Biochemist: How does a binder cover exposed hydrophobic side chains when charged groups lie right beside them? That is the problem posed by the N-terminal domain of GSTU1, a probable glutathione S-transferase from indica rice.

The target is: KELVLLDFWVSPFGQRCRIAMAEKGLEFEYREEDLGNKSDLLLRSNPVHRKIPVLLHAGRPVSESLVILQYLDDAFPGTP

The starting 90-residue minibinder is: QSFENKSKEELEKILSLVASLMEKDKKEILKKLRSYKSKEERRKAKIKIYQEYYDKIIALAKEIKKLVENGEILLSDKDVKILEFMMEEN

Computed backbone of the complex, before any changes:
């Protein structure tokens, strides 16, 4: 999938990203993380903080929820 | 049944409750955002709306953590850590 979101479904930070993607009508693959046993993909995609959410756009990671929101506005400017 | 299994079952009930509330909140947030006629007003309102619903979830998580600390909910240290991740700003 071109867009993948590494997330924890009860995270309010992940919810910001999910709502932004829904508002923009973006299709994405959702990947739920076990925060007690974080995946290798998460650890490699956000090695500094090791936290969700992480957006993978064509395999390139963008971390931190507000940064992801700005990224989505820049990359998919549709209805601002 | 071990204490860790009972703790995991309790955590799952808590997360399921929070998830249900978040799904309802998501629907309400989208409805509120659609009610703005101006894209600029919507963008400004989005910031405040996200903060209000974030505060709601964080307040709930903090209350649950207090119940654990008081011994009213029995969770392992590992499972308490998962609740703490809900409160972390990324």
């Amino acid at each position: 999938k071109e867009l993948v979101l590494l997330d924890f479904w009860v995270s309010p930070f992940g919810q910001r990203c999910r709502i932004a993607m829904a508002e923009k009508g973006l299709e994405f693959e959702y990947r739920e993380e076990d925060l007690g046993n974080k995946s290798d993909l998460l650890l490699r995609s956000n090695p500094v903080h090791r936290k969700i959410p992480v957006l993978l756009h064509a395999g390139r990671p963008v971390s931190e929820s507000l940064v992801i929101l700005q990224y989505l506005d820049d990359a998919f400017p549709g209805t601002p | 049944q071990s204490f860790e299994n009972k703790s995991k079952e309790e955590l799952e009930k808590i997360l399921s409750l929070v998830a249900s509330l978040m799904e309802k909140d998501k629907k309400e947030i989208l409805k509120k955002l659609r009610s703005y006629k101006s894209k600029e007003e919507r963008r400004k309102a989005k910031i405040k709306i996200y903060q209000e619903y974030y505060d709601k979830i964080i307040a709930l998580a903090k209350e649950i953590k207090k119940l654990v600390e008081n011994g009213e909910i029995l969770l392992s240290d590992k499972d308490v850590k998962i609740l703490e991740f809900m409160m972390e700003e990324n």

Structural biologist: All the structures and outcomes here are computed predictions about the interface, not measurements.

Biochemist: Take M22Q with N90Q. Binder Met22, in helix 1, rests on target Val10 and Gln15, while the binder's terminal Asn90 grazes target Phe13, Ile52 and Pro53. Is this candidate predicted to bind more tightly than the start?

Structural biologist: No, slightly less tightly, so the start remains the parent sequence. Gln22 hydrogen-bonds to target Val10's backbone and Gln90 meets target Glu64. These contacts don't explain the dip.

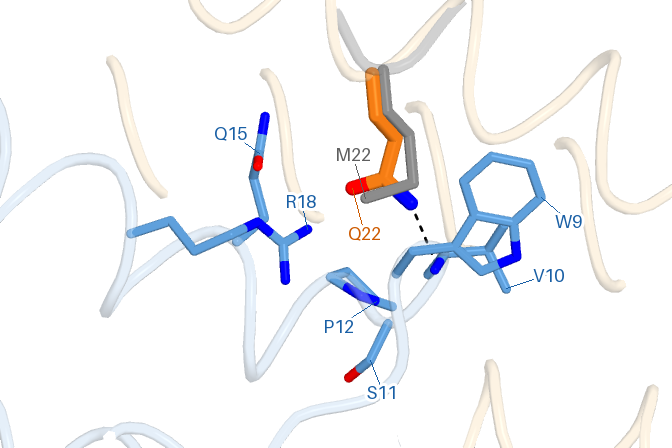
M22Q near target Val10 and Gln15, with the old side chain gray, the new one orange and target residues blue. The close-ups each come from a single predicted structure, whose polar contacts are dashed; some don't hold up in repeat predictions, and the text doesn't count them.

Biochemist: Binder Lys26 contacts target Ile19, and Tyr54, in binder helix 2, covers target Pro12 and Phe13. Would a K26A, Y54E candidate outcompete the parent sequence?

Structural biologist: Yes, by a large predicted margin, and both changes carry forward. Ala26 still touches Ile19, while Glu54 keeps Pro12 and forms a salt bridge with target Arg16. Charge pairing and a smaller, nonpolar neighbor for Ile19 may both help.

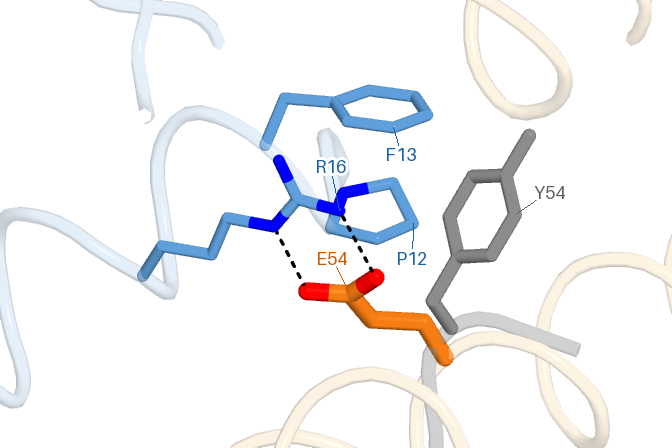
Y54E beside target Pro12, Phe13 and Arg16.

Biochemist: Binder Tyr50, in helix 2, lies against target Arg16, Ile19 and Leu69. Would binding be better or worse after Y50F?

Structural biologist: Better, by prediction, so it joins the parent sequence. Phe50 keeps the same partners. Removing the hydroxyl probably spares the cost of stripping water from a polar group in a largely hydrophobic spot.

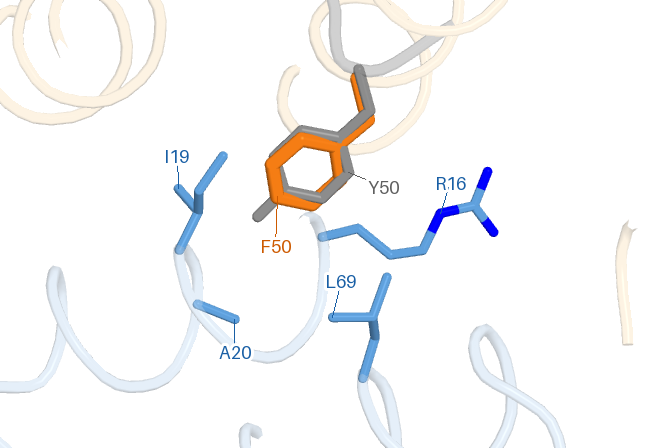
Y50F among target Arg16, Ile19 and Leu69.

Biochemist: Binder Met22 still touches target Val10 and Gln15. What is your estimate for M22Q alone: does it strengthen, weaken or preserve binding?

Structural biologist: Preserves it, by this estimate, and Met22 stays. The amide's hydrogen bond to the Val10 backbone may offset lost packing against Gln15.

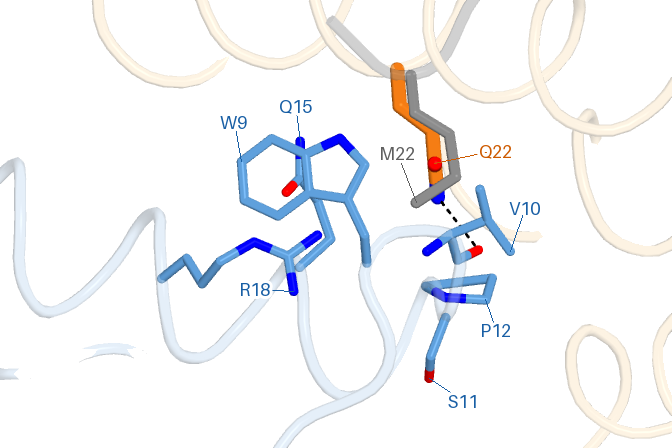
M22Q beside target Val10, Pro12 and Gln15.

Biochemist: Binder Asn90 only brushes target Ile52 and Pro53. In which direction does N90Q push binding?

Structural biologist: Nowhere; predicted binding stays put, so Asn90 remains. Gln90 nestles among target Phe13, Lys51, Ile52 and Pro53, with a backbone hydrogen bond to target Ser65. A chain end may be too mobile to profit.

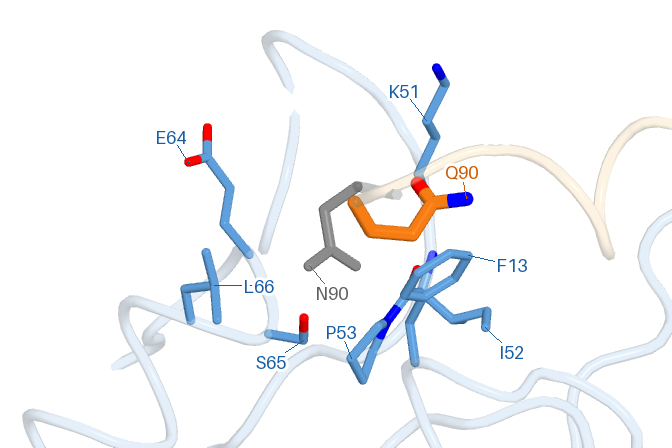
N90Q among target Phe13, Lys51, Ile52, Pro53 and Ser65.

Biochemist: Lys39, in binder helix 2, skims target Pro77 through Thr79, and Ile82, in binder helix 3, contacts target Phe8. Do K39D and I82V together tighten binding?

Structural biologist: No, the candidate is expected to bind just as tightly, and neither is kept. Asp39 stays peripheral and Val82 still reaches Phe8, which may be why little changes.

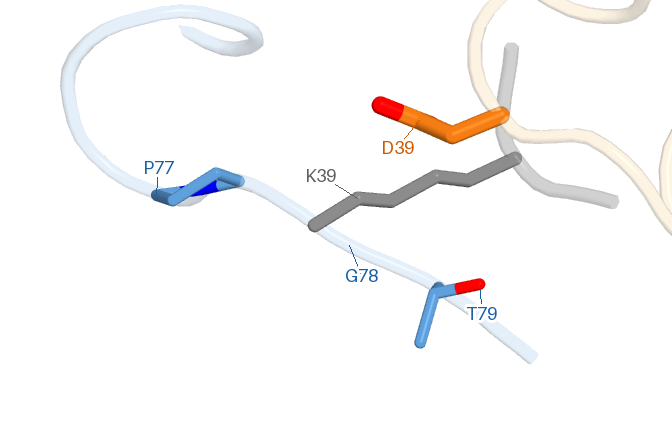
K39D near target Pro77, Gly78 and Thr79.

Biochemist: Now pair I82V with F85E. Both binder residues touch target Phe8, and Phe85 also meets target Leu35. Would this candidate outcompete the parent sequence?

Structural biologist: Yes, it is predicted to, and it becomes the parent sequence. Val82 shifts to Leu35. Glu85 lies against target Leu35 and Lys51 and forms a salt bridge with target Lys38. An acid plausibly suits these lysines, though neither change is tested alone.

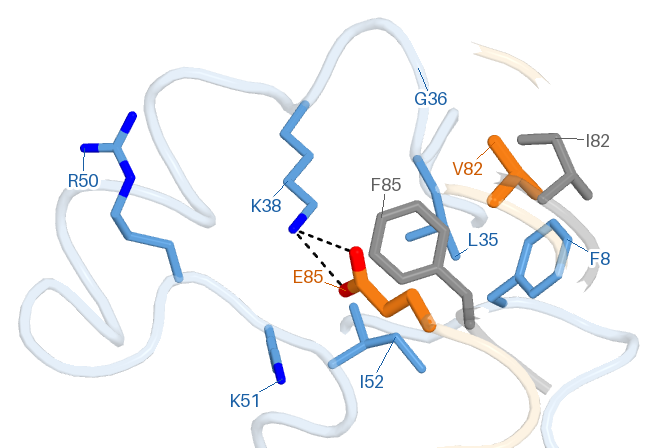
F85E and I82V near target Phe8, Leu35, Lys38 and Lys51.

Biochemist: Binder Lys78, in helix 3, touches target Gly36. Binder Asn90 now contacts target Lys51 and hydrogen-bonds to target Ile52 and Ser65. Is binding better or worse after K78E and N90P?

Structural biologist: Neither, it is modelled as similar, and both are set aside. Glu78 hardly reaches Gly36, and Pro90 moves to target His49. Binder Glu88 loses its salt bridge to Lys51, but binder Glu89 takes over bonding to Ser65, perhaps compensating.

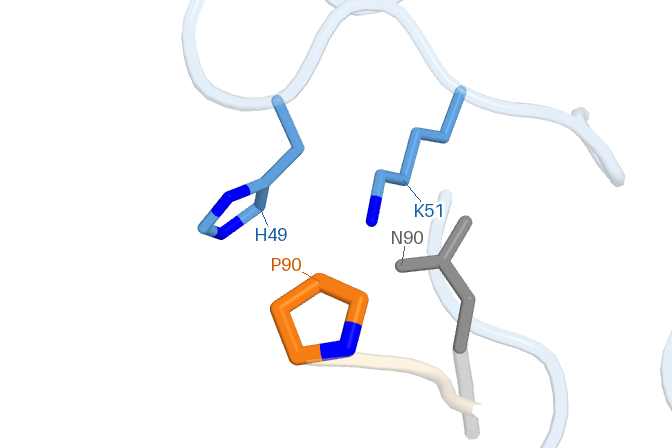
N90P near target His49 and Lys51, with the old binder laid onto the new pose.

Biochemist: Binder Met22 now spans target Val10, Ser11, Pro12 and Gln15. Does M22Q strengthen, weaken or preserve binding here?

Structural biologist: Preserves it, by this estimate, leaving the parent sequence unchanged. Glutamine again seems to trade packing for a hydrogen bond to Val10's backbone.

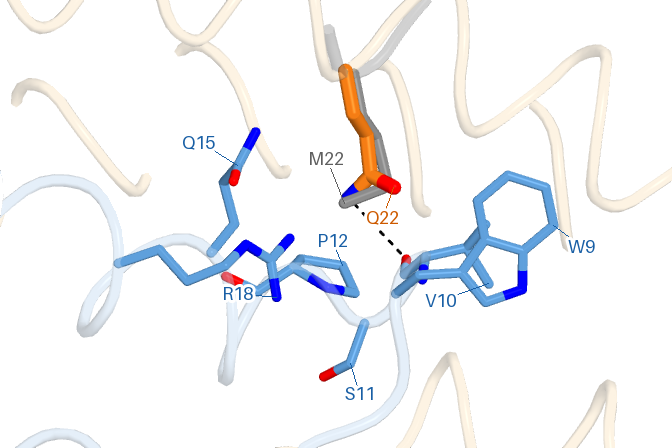
M22Q against target Val10, Ser11, Pro12 and Gln15.

Biochemist: Binder Glu54 touches target Pro12 and pairs with target Arg16, while Ser76, in a binder loop, has no consistent partner. Which way do E54D and S76D push binding?

Structural biologist: Neither way, in the prediction, so they aren't adopted. Asp54 retains the packing and salt bridge, suggesting that a shorter acid suffices. Asp76 finds no partner either.

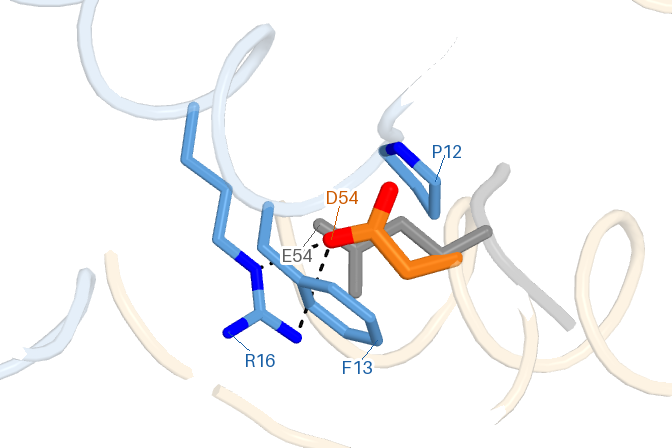
E54D beside target Pro12, Phe13 and Arg16.

Biochemist: With binder Asn90 engaging target Lys51, Ile52 and Ser65, does N90Q alone give tighter binding than this parent sequence?

Structural biologist: No, computed binding is just as tight, and Asn90 stays. Gln90 loses the Ile52 hydrogen bond but keeps those to Ser65. They use the binder's backbone, which may explain the tolerance.

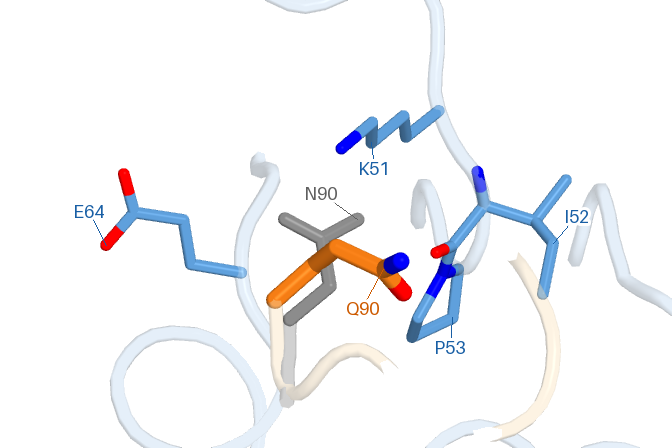
N90Q near target Lys51, Ile52, Pro53 and Glu64.

Biochemist: Combine N90Q with E88Y, replacing the acid in the binder's tail that pairs with target Lys51. Would that outcompete the parent sequence?

Structural biologist: No, it is predicted to lose, and is dropped. Tyr88 scarcely reaches target Phe13 and Lys51, Gln90 turns to target His49, and binder Glu89 loses its salt bridge to target Arg16. Since N90Q alone is neutral, E88Y is implicated, at least in this pairing. The Lys51 bridge also disappears harmlessly with K78E and N90P, so the wider rearrangement of the tail is the likelier cause.

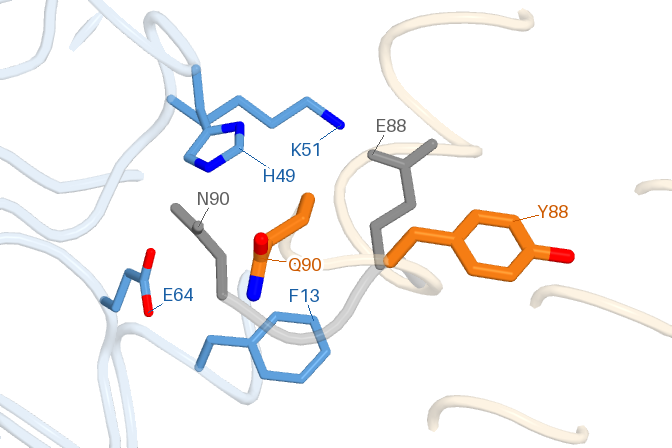
N90Q and E88Y near target Phe13, His49 and Lys51, with the old binder laid onto the new pose.

Biochemist: In binder helix 1, Ala26 touches target Ile19 and Leu30 touches target Glu23. Would binding be better or worse after A26K and L30I?

Structural biologist: Worse, the prediction says, so the parent sequence stands. Lys26 reaches target Gln15 and Ile19, while Ile30 only grazes Ile19 and Glu23. A long, charged side chain may fit poorly there, or the beta-branched isoleucine may pack less well; their effects can't be separated.

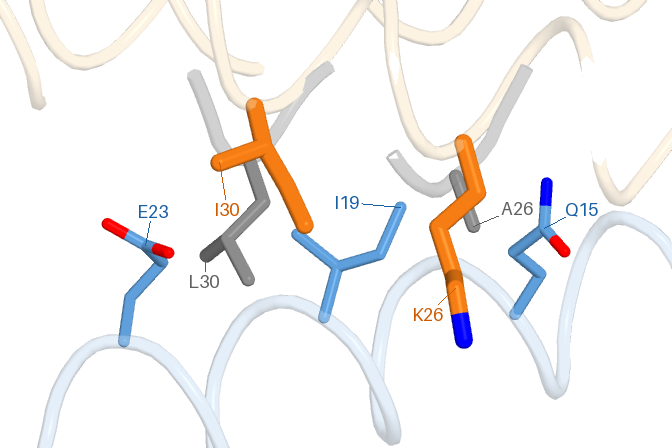
A26K and L30I near target Gln15, Ile19 and Glu23.

Biochemist: Binder Met22 covers target Val10 through Pro12 and Gln15, and binder Asn90 holds target Lys51, Ile52 and Ser65. What is your estimate for M22Q plus N90Q in this background?

Structural biologist: Binding is preserved, by this estimate, and neither carries forward. Gln22 bonds to Val10's backbone and Gln90 keeps the Ser65 bonds. The pair's slight penalty in the starting design apparently depends on context.

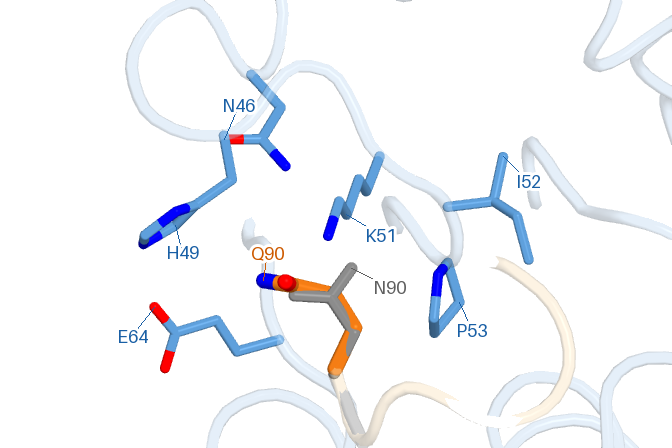
N90Q near target His49, Lys51 and Ile52.

Biochemist: With binder Met22 on that same patch and binder Glu54 against target Pro12 and Arg16, in which direction do M22Q and E54D push binding?

Structural biologist: Nowhere; it is predicted to stay put, and the parent sequence is retained. Gln22 hydrogen-bonds to target Val10 and Gln15, and Asp54 still pairs with Arg16, so both seem adequate substitutes.

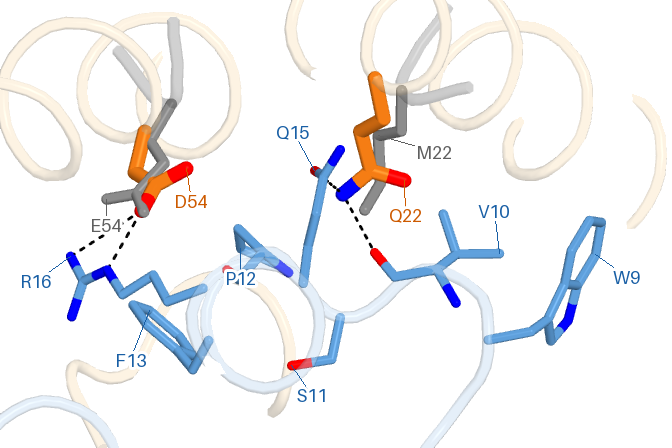
M22Q and E54D near target Val10, Pro12, Gln15 and Arg16.

Biochemist: Which candidate is best overall?

Structural biologist: The one carrying K26A, Y50F, Y54E, I82V and F85E. It is predicted to bind far better than the start, with a confidently modelled interface.

Its sequence is: QSFENKSKEELEKILSLVASLMEKDAKEILKKLRSYKSKEERRKAKIKIFQEYEDKIIALAKEIKKLVENGEILLSDKDVKVLEEMMEEN

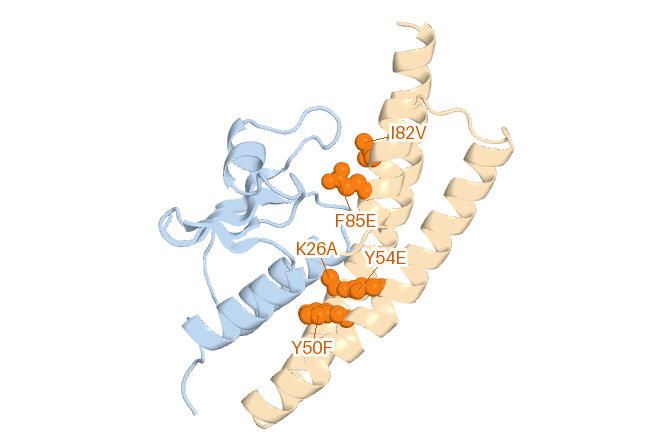
The final complex, with the target pale blue, the binder pale orange and side chains that differ from the start as orange spheres.

Biochemist: So what does this target want from a binder?

Structural biologist: The predictions favor nonpolar contacts bordered by acids. Binder Phe50, preferred over tyrosine, joins the small Ala26 around target Ile19. Binder position 22 covers target Val10, generally accepting methionine or glutamine, and binder Val82 meets target Leu35.

The favored acids are glutamate or aspartate at binder position 54 for target Arg16, binder Glu85 for target Lys38, and binder Glu88 near target Lys51, although their support, like that for Ala26 and Val82, comes from paired changes. Extra contacts at binder position 90 bring no predicted gain. The predictions favor avoiding aromatic rings at those acidic positions, and avoiding lysine at binder position 26 combined with isoleucine at 30.